The target is a DUF4303 domain-containing protein from Oxalobacteraceae, possibly just one domain of it: MVPGSSQAPPHYMNDFERFAYDEICTVLANVDTYADPDIYALSFHVFDIGDDPRYPVLQLGYNTLSQATASALSASNAEEAKWNFAFWLQNDLQFIGEPGTQGGLLLQAHLKASGIWYTDEEEDADFDQCMQTADRITAYFVEACVRIAQALHASGMIEQKFSKPIPIIVHELEYYDEIAVQTSRANPPGLTKEFENWIASM

The starting design is an 86-residue minibinder with three helices: SEELKKELIAKLKIFMKVDDELDALRAEIKRDAAEGVTEEVIRKKQELADGLHALYIAEFFTVDEYRIASGASPQPVKYIKRLLSK

Here is the predicted structure of the unmutated complex.
Amino acid sequence: MVPGSSQAPPHYMNDFERFAYDEICTVLANVDTYADPDIYALSFHVFDIGDDPRYPVLQLGYNTLSQATASALSASNAEEAKWNFAFWLQNDLQFIGEPGTQGGLLLQAHLKASGIWYTDEEEDADFDQCMQTADRITAYFVEACVRIAQALHASGMIEQKFSKPIPIIVHELEYYDEIAVQTSRANPPGLTKEFENWIASM
Amino acid sequence: SEELKKELIAKLKIFMKVDDELDALRAEIKRDAAEGVTEEVIRKKQELADGLHALYIAEFFTVDEYRIASGASPQPVKYIKRLLSK
Repeated sequence: MVPGSSQAPPHYMNDFERFAYDEICTVLANVDTYADPDIYALSFHVFDIGDDPRYPVLQLGYNTLSQATASALSASNAEEAKWNFAFWLQNDLQFIGEPGTQGGLLLQAHLKASGIWYTDEEEDADFDQCMQTADRITAYFVEACVRIAQALHASGMIEQKFSKPIPIIVHELEYYDEIAVQTSRANPPGLTKEFENWIASM
Repeated sequence: SEELKKELIAKLKIFMKVDDELDALRAEIKRDAAEGVTEEVIRKKQELADGLHALYIAEFFTVDEYRIASGASPQPVKYIKRLLSK
């Protein structure tokens, strides 16, 4: 296929997104595909540190068909074992965005410079108003995760590393129609159809 | 309904506690492995983590069942979690 497919992050990415892309490339390069030859999906698990929406984090992980088969005994069906993150390996390859880390400093700087931030005093004074800002923070962070996933696929490194394209699921612990839409946008057409069908079946 | 919202909040508290305990135990196992703690000690802690993981899965489904039954969108659940975390 395309030789020399390793590529820098897209120039339109901000400093946080470029940092995150580079970190993920490094981490994925070190995944041992001989030890785990049946990796079928990557997880971009989005959650808020301390349940505080000002501090979103991307948790990188993967699952194997072996784990999905083993966990099917606990799940309601095979599709749930395969696609519900709660049943995955929990291998925690990397956390990106944590407060105090380089990623967290870049992320917080971007949010503040973008005008989508609020203080504890503001939250105490008007919680509902701050939650509207929190929604904008979450929307930004999810879109950043989608852009990074798109860039990883476009670089060819996913197909090179895993010998085939595999889906990157961009998700939280709760699965809504929006999760299927954002995951579909993050991946090449058709790659996430099984995941989307699982969400639709719920 | 107000009664279903109260049940959702109660279930969220349980789920958040189980999630925190599992995270803490997994972090402890990683630290122990890095520090050369014996395999037997790590295995016993892993057995505890496996039990917490099973409870985490059960509590996650309970929260989701109540969310669907109550008609709550994801945004209010997220806001409730923020209030409970303060």

Binder helix 2 lies against the target's A86, F87, L173 and E174, while helix 1 reaches the target's Q90 and D92. Helix 3 and the tail meet the target's G50–R54 loop and a helical surface bearing E123, D124, F127, M131 and D135. Below, residues belong to the binder unless assigned to the target. All structures and outcomes come from a predictive model, and real binding may differ.

## Variant 1

What does E2V+I14E+E47I do, given that none of these positions steadily touches the target?

It ranks worse than the start and has no reliable pose. Contacts do not explain why.

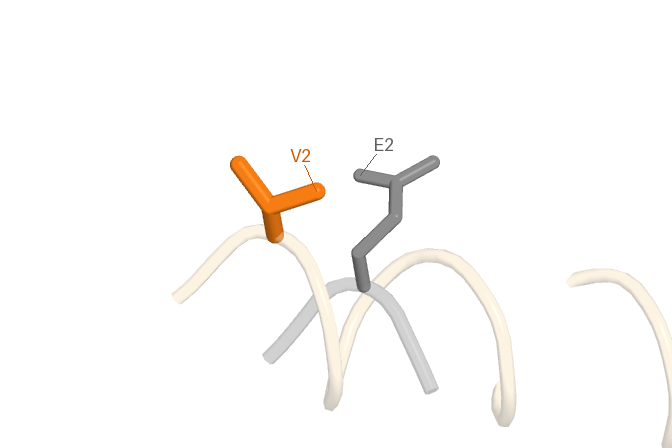
E2V, with no target residue near enough to draw; close-ups show old side chains gray, new ones orange and target residues blue. Each close-up shows one of several predicted models, with close polar atoms joined by dashes; the discussion ignores those that don't recur across predictions.

## Variant 2

How does F15L+F61V+K78L fare? F15 grazes target L173, F61 rests on target E80 and F87, and K78 hydrogen-bonds to target T138.

The variant ranks far worse, its placement uncertain. Shrinking two rings and removing a hydrogen-bond donor may each contribute.

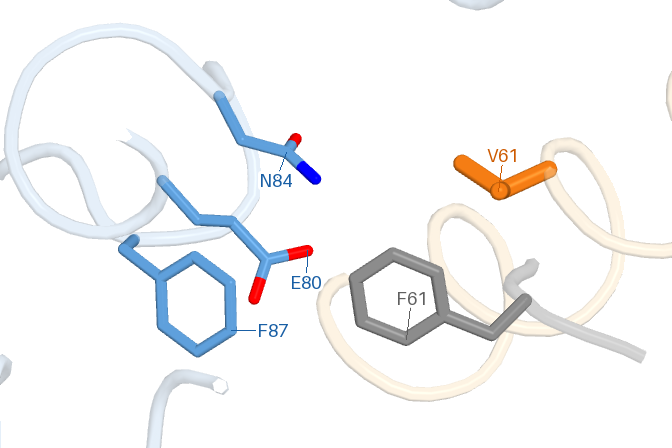
F61V beside target E80, N84 and F87.

## Variant 3

Y56 and F60 cover target L173, and R82 forms salt bridges with target D52 and E123. What follows from Y56D+F60H+R82A?

A far worse ranking, with no dependable pose. Plausibly, polar replacements suit the leucine poorly, and alanine cannot pair with acids.

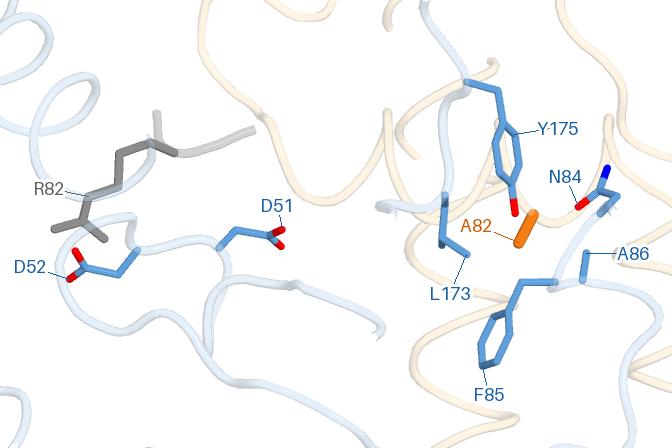
R82A laid onto the earlier pose, with target D51, D52 and L173 among the residues drawn.

## Variant 4

A49 has no steady partner, while H53 hydrogen-bonds to the backbone of target A86. Where does A49S+H53Q land?

It ranks worse and is not confidently placed. Both changes are mild, and the cause is unclear.

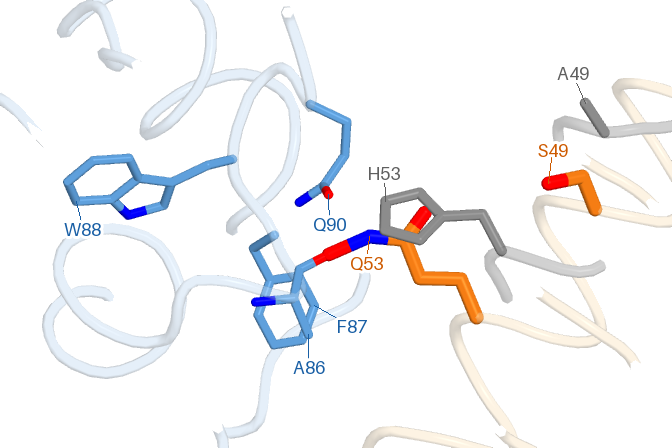
H53Q and A49S near target A86, F87, W88 and Q90.

## Variant 5

What about F15L+Y79R+K81P? F15 brushes target L173, Y79 lies on target F127 and M131 and hydrogen-bonds to target D135, and K81 pairs with target D51.

This ranks far worse, without a clear pose. Proline is a suspect, since it removes the charge and tends to break helices.

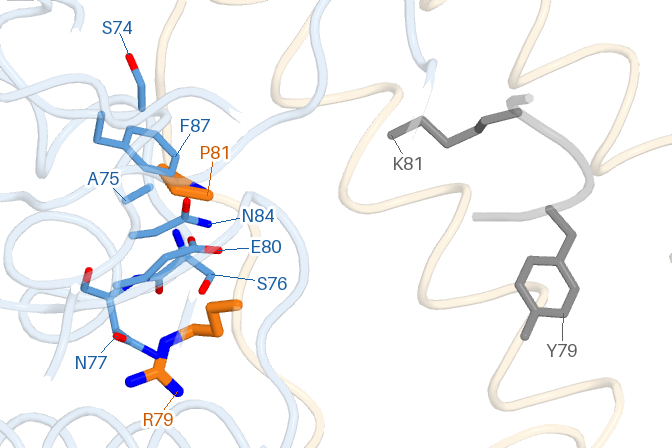
Y79R and K81P laid onto the earlier pose, with target S76, E80 and F87 among the residues drawn.

## Variant 6

F61 meets target E80 and F87, V63 has no steady contact, and Y79 bonds to target D135. How does F61M+V63I+Y79F compare?

Although conservative, it ranks worse and leaves the pose uncertain. No single change can be blamed.

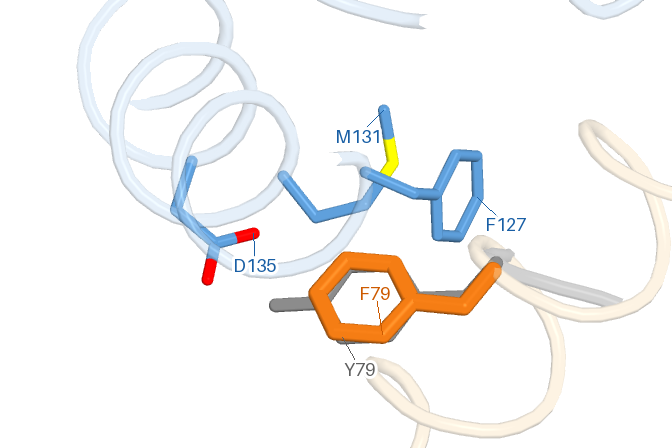
Y79F beside target F127, M131 and D135.

## Variant 7

What happens with E47I+Y79R, which alters one position without steady contacts and the tyrosine on target F127, M131 and D135?

The ranking is worse, with no trustworthy placement. E47I also appears in variant 1, but is never tested alone.

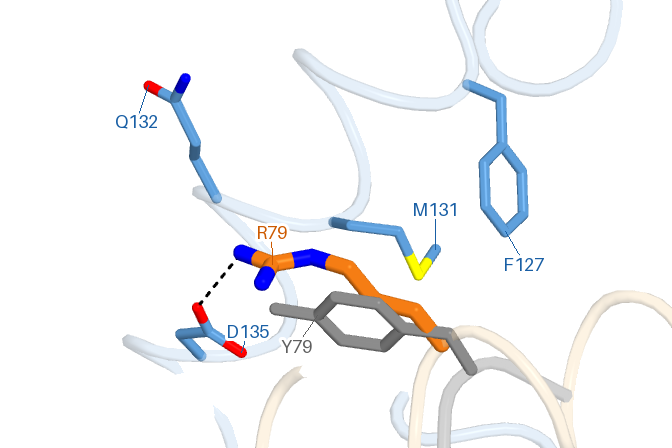
Y79R near target F127, M131, Q132 and D135.

## Variant 8

R26 leans on target Q90, Y56 on target L173, and R67 just reaches target E174. What does R26F+Y56L+R67A bring?

It ranks far worse and finds no convincing pose. Losing a ring, plus two positive charges facing an acidic target, may be responsible.

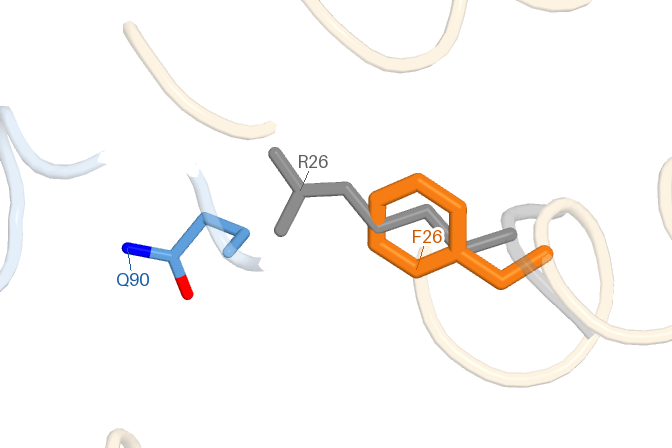
R26F laid onto the earlier pose, beside target Q90.

## Variant 9

How does H53D+I57W+R82F do? H53 bonds to the backbone of target A86, I57 sits on target A86 and F87, and R82 pairs with target D52 and E123.

It ranks far worse, with its position unresolved. Tryptophan may crowd the site, and phenylalanine cannot form salt bridges.

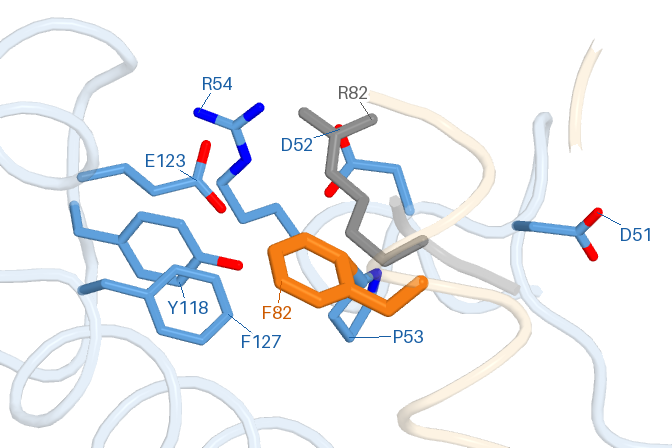
R82F among target D52, P53, E123 and F127.

## Variant 10

I14 has no steady target contact, while Y79 touches target F127, M131 and D135. What comes of I14E+Y79R?

This pair ranks worse and lacks a reliable pose, so the start remains the best design so far. I14E might disturb the binder's own fold, but its effect is not isolated.

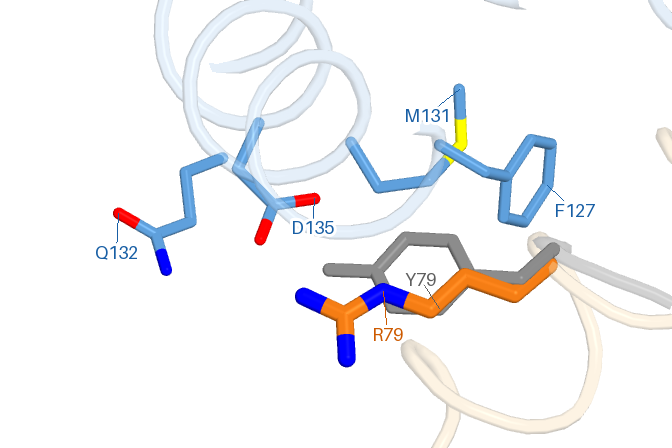
Y79R with target F127, M131, Q132 and D135.

## Variant 11

Where does A49S+H53Q+D64H stand? A49 has no steady partner, H53 bonds to the backbone of target A86, and D64 sits near the like-charged target E174.

It ranks better and becomes the best design so far. The pose shifts: Q53 hydrogen-bonds to target Q90, and H64 both touches and hydrogen-bonds to target E174 and the backbone of target Y175. Only D64H separates this from variant 4, so it makes the difference here, probably by replacing repulsion with attraction.

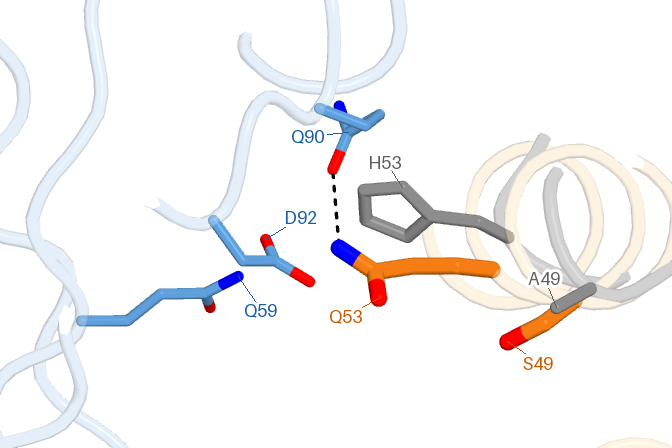
H53Q and A49S near target Q59, Q90 and D92, with the old binder laid onto the new pose.

## Variant 12

In this pose, A54 grazes target A86, and F61 rests on target N84, Y175 and M202. What does adding A54E+F61R do?

The variant ranks better, and both changes are kept. After another shift, R61 forms a salt bridge with target E80, E54 only brushes target S74, and I57 regains target F87. The new charge pair is a likely contributor, though the changes are not separated.

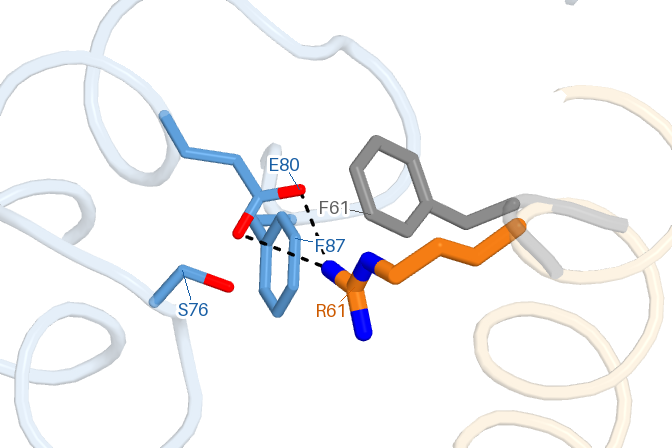
F61R near target S76, E80 and F87, with the old binder laid onto the new pose.

## Variant 13

I29 and E35 make no steady target contacts, and Y79 still meets target F127, M131 and D135. How does I29V+E35K+Y79R fare?

It ranks far better, and all three changes carry forward. R79 lies on target F127 and M131 but loses the bond to target D135. Elsewhere, R26 gains target D92 and F95, and S49 bonds to the backbone of target L89.

Added positive charge may suit this acidic target. Yet Y79R also appears in variants 5, 7 and 10, which rank worse, so any benefit probably depends on the accompanying changes.

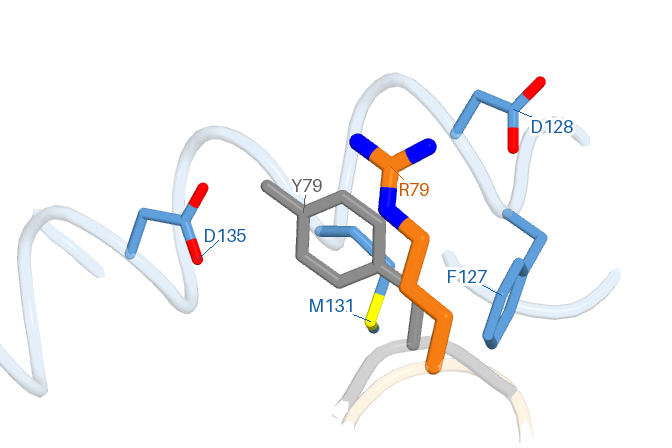
Y79R beside target F127, D128, M131 and D135.

## Variant 14

L52 touches target Q90, E59 target L173, and F60 target L173 and Y175. What is the effect of L52Y+E59W+F60L?

The result ranks far worse. Y52 only grazes target L173, while W59 and L60 move from it toward target E174. R26 loses target F95, and S49 its backbone bond. Reshaping the side chains around the target's leucine seems to unseat neighbouring contacts.

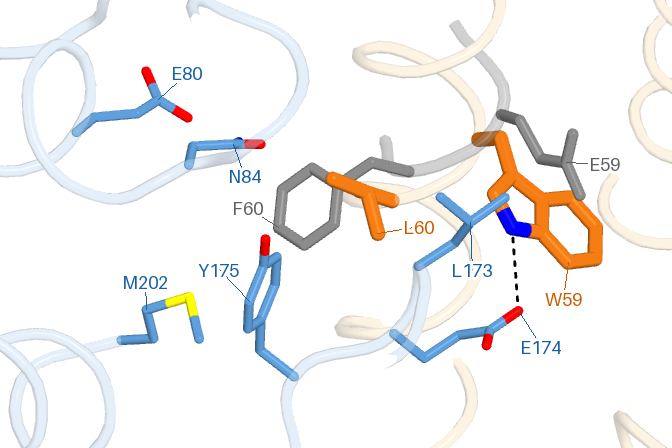
F60L and E59W near target L173, E174 and Y175.

## Variant 15

What about S49Y+Y56W+R82T? S49 bonds to the backbone of target L89, Y56 nestles among target F85, A86, Q90 and L173, and R82 pairs with target D52 and E123.

This ranks far worse, and no firm pose emerges. The larger rings may not fit, and threonine lacks arginine's reach and charge.

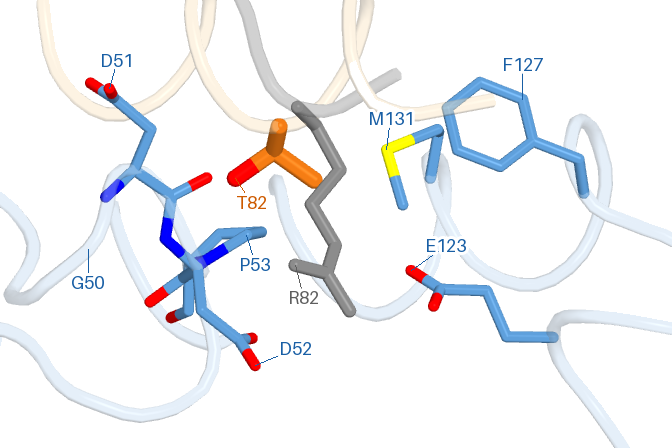
R82T laid onto the earlier pose, near target D52, P53, E123 and F127.

## Variant 16

Q53 hydrogen-bonds to the backbone of target W88, and Y56 spans target F85, A86, Q90 and L173. How does Q53L+Y56I compare?

It ranks far worse. L53 contacts target A86 and Q90 but its side chain cannot hydrogen-bond, and I56 merely skims target L173. R26 and S49 also lose their partners. Isoleucine is probably too short to replace the ring.

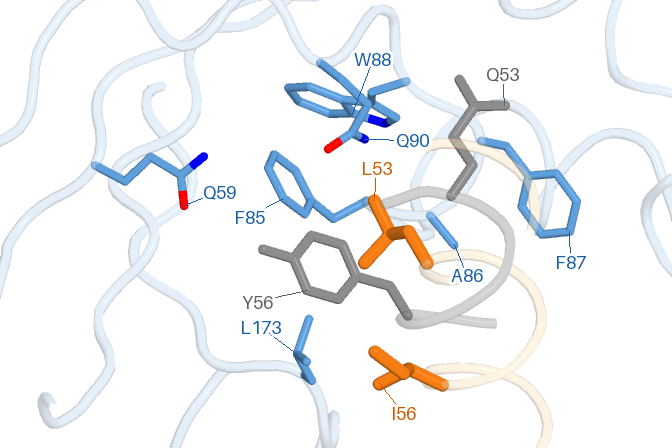
Q53L and Y56I near target F85, A86, W88, Q90 and L173.

## Variant 17

K78 pairs with target E172, R82 with target D52 and E123, and K86 with target E123 and D124. What follows from K78R+R82E+K86R?

The ranking is far worse and the placement uncertain. R82E is the likeliest cause, since it puts an acid among acids while the other changes preserve charge.

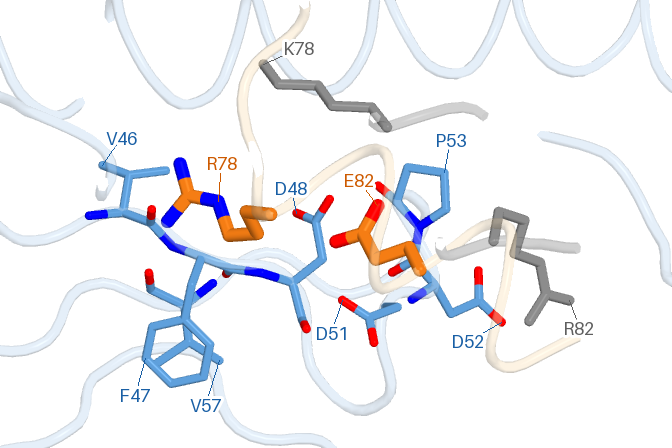
R82E and K78R laid onto the earlier pose, near target D48, D51, D52 and P53.

## Variant 18

L48 brushes target D92, F60 covers target L173 and Y175, and R79 lies on target F127 and M131. Where does L48A+F60L+R79H land?

It ranks far worse. H79 bonds to target D135 but leaves target F127, L60 loses target Y175, and A48 has no steady contact. R26 and S49 lose their partners too. The new bonds apparently cannot offset these losses.

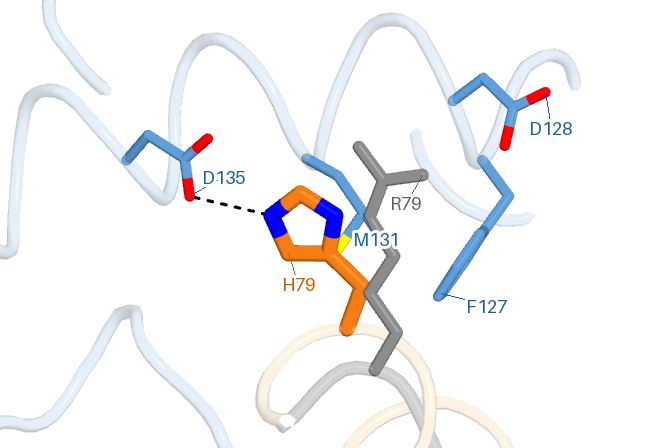
R79H beside target F127, D128, M131 and D135.

## What this target wants

The best design overall is variant 13, which ranks far better than the start and has a confidently predicted interface. It carries I29V+E35K+A49S+H53Q+A54E+F61R+D64H+Y79R: SEELKKELIAKLKIFMKVDDELDALRAEVKRDAAKGVTEEVIRKKQELSDGLQELYIAEFRTVHEYRIASGASPQPVKRIKRLLSK

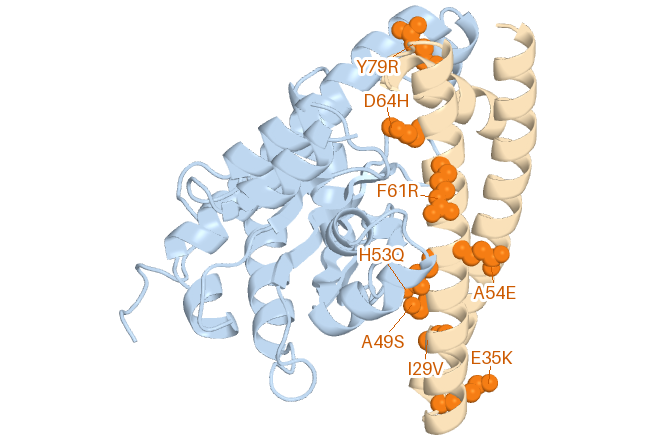
The final complex, with the target pale blue, the binder pale orange and side chains that differ from the start as orange spheres.

The predictions favor a helix 2 with aromatic Y56 and F60 over target L173, and hydrophobic I57 on target A86 and F87. Around them, the polar groups of S49, Q53 and R61 bond to the target's backbone at L89, W88 and S74. On helix 3, R79 and L83 offer long or nonpolar surfaces to target F127.

They also favor positive side chains facing the target's acids: R26 at D92, R67 at E174, K78 at E172, K81 at D51, R82 at D52 and E123, and K86 at E123 and D124.

Avoid an acid at 64, near target E174, although H64 keeps no steady contact in the final model. Be wary of proline in helix 3 and of replacing Y56, F60 or R82. Every variant altering one of those three ranks far worse, though always alongside other changes.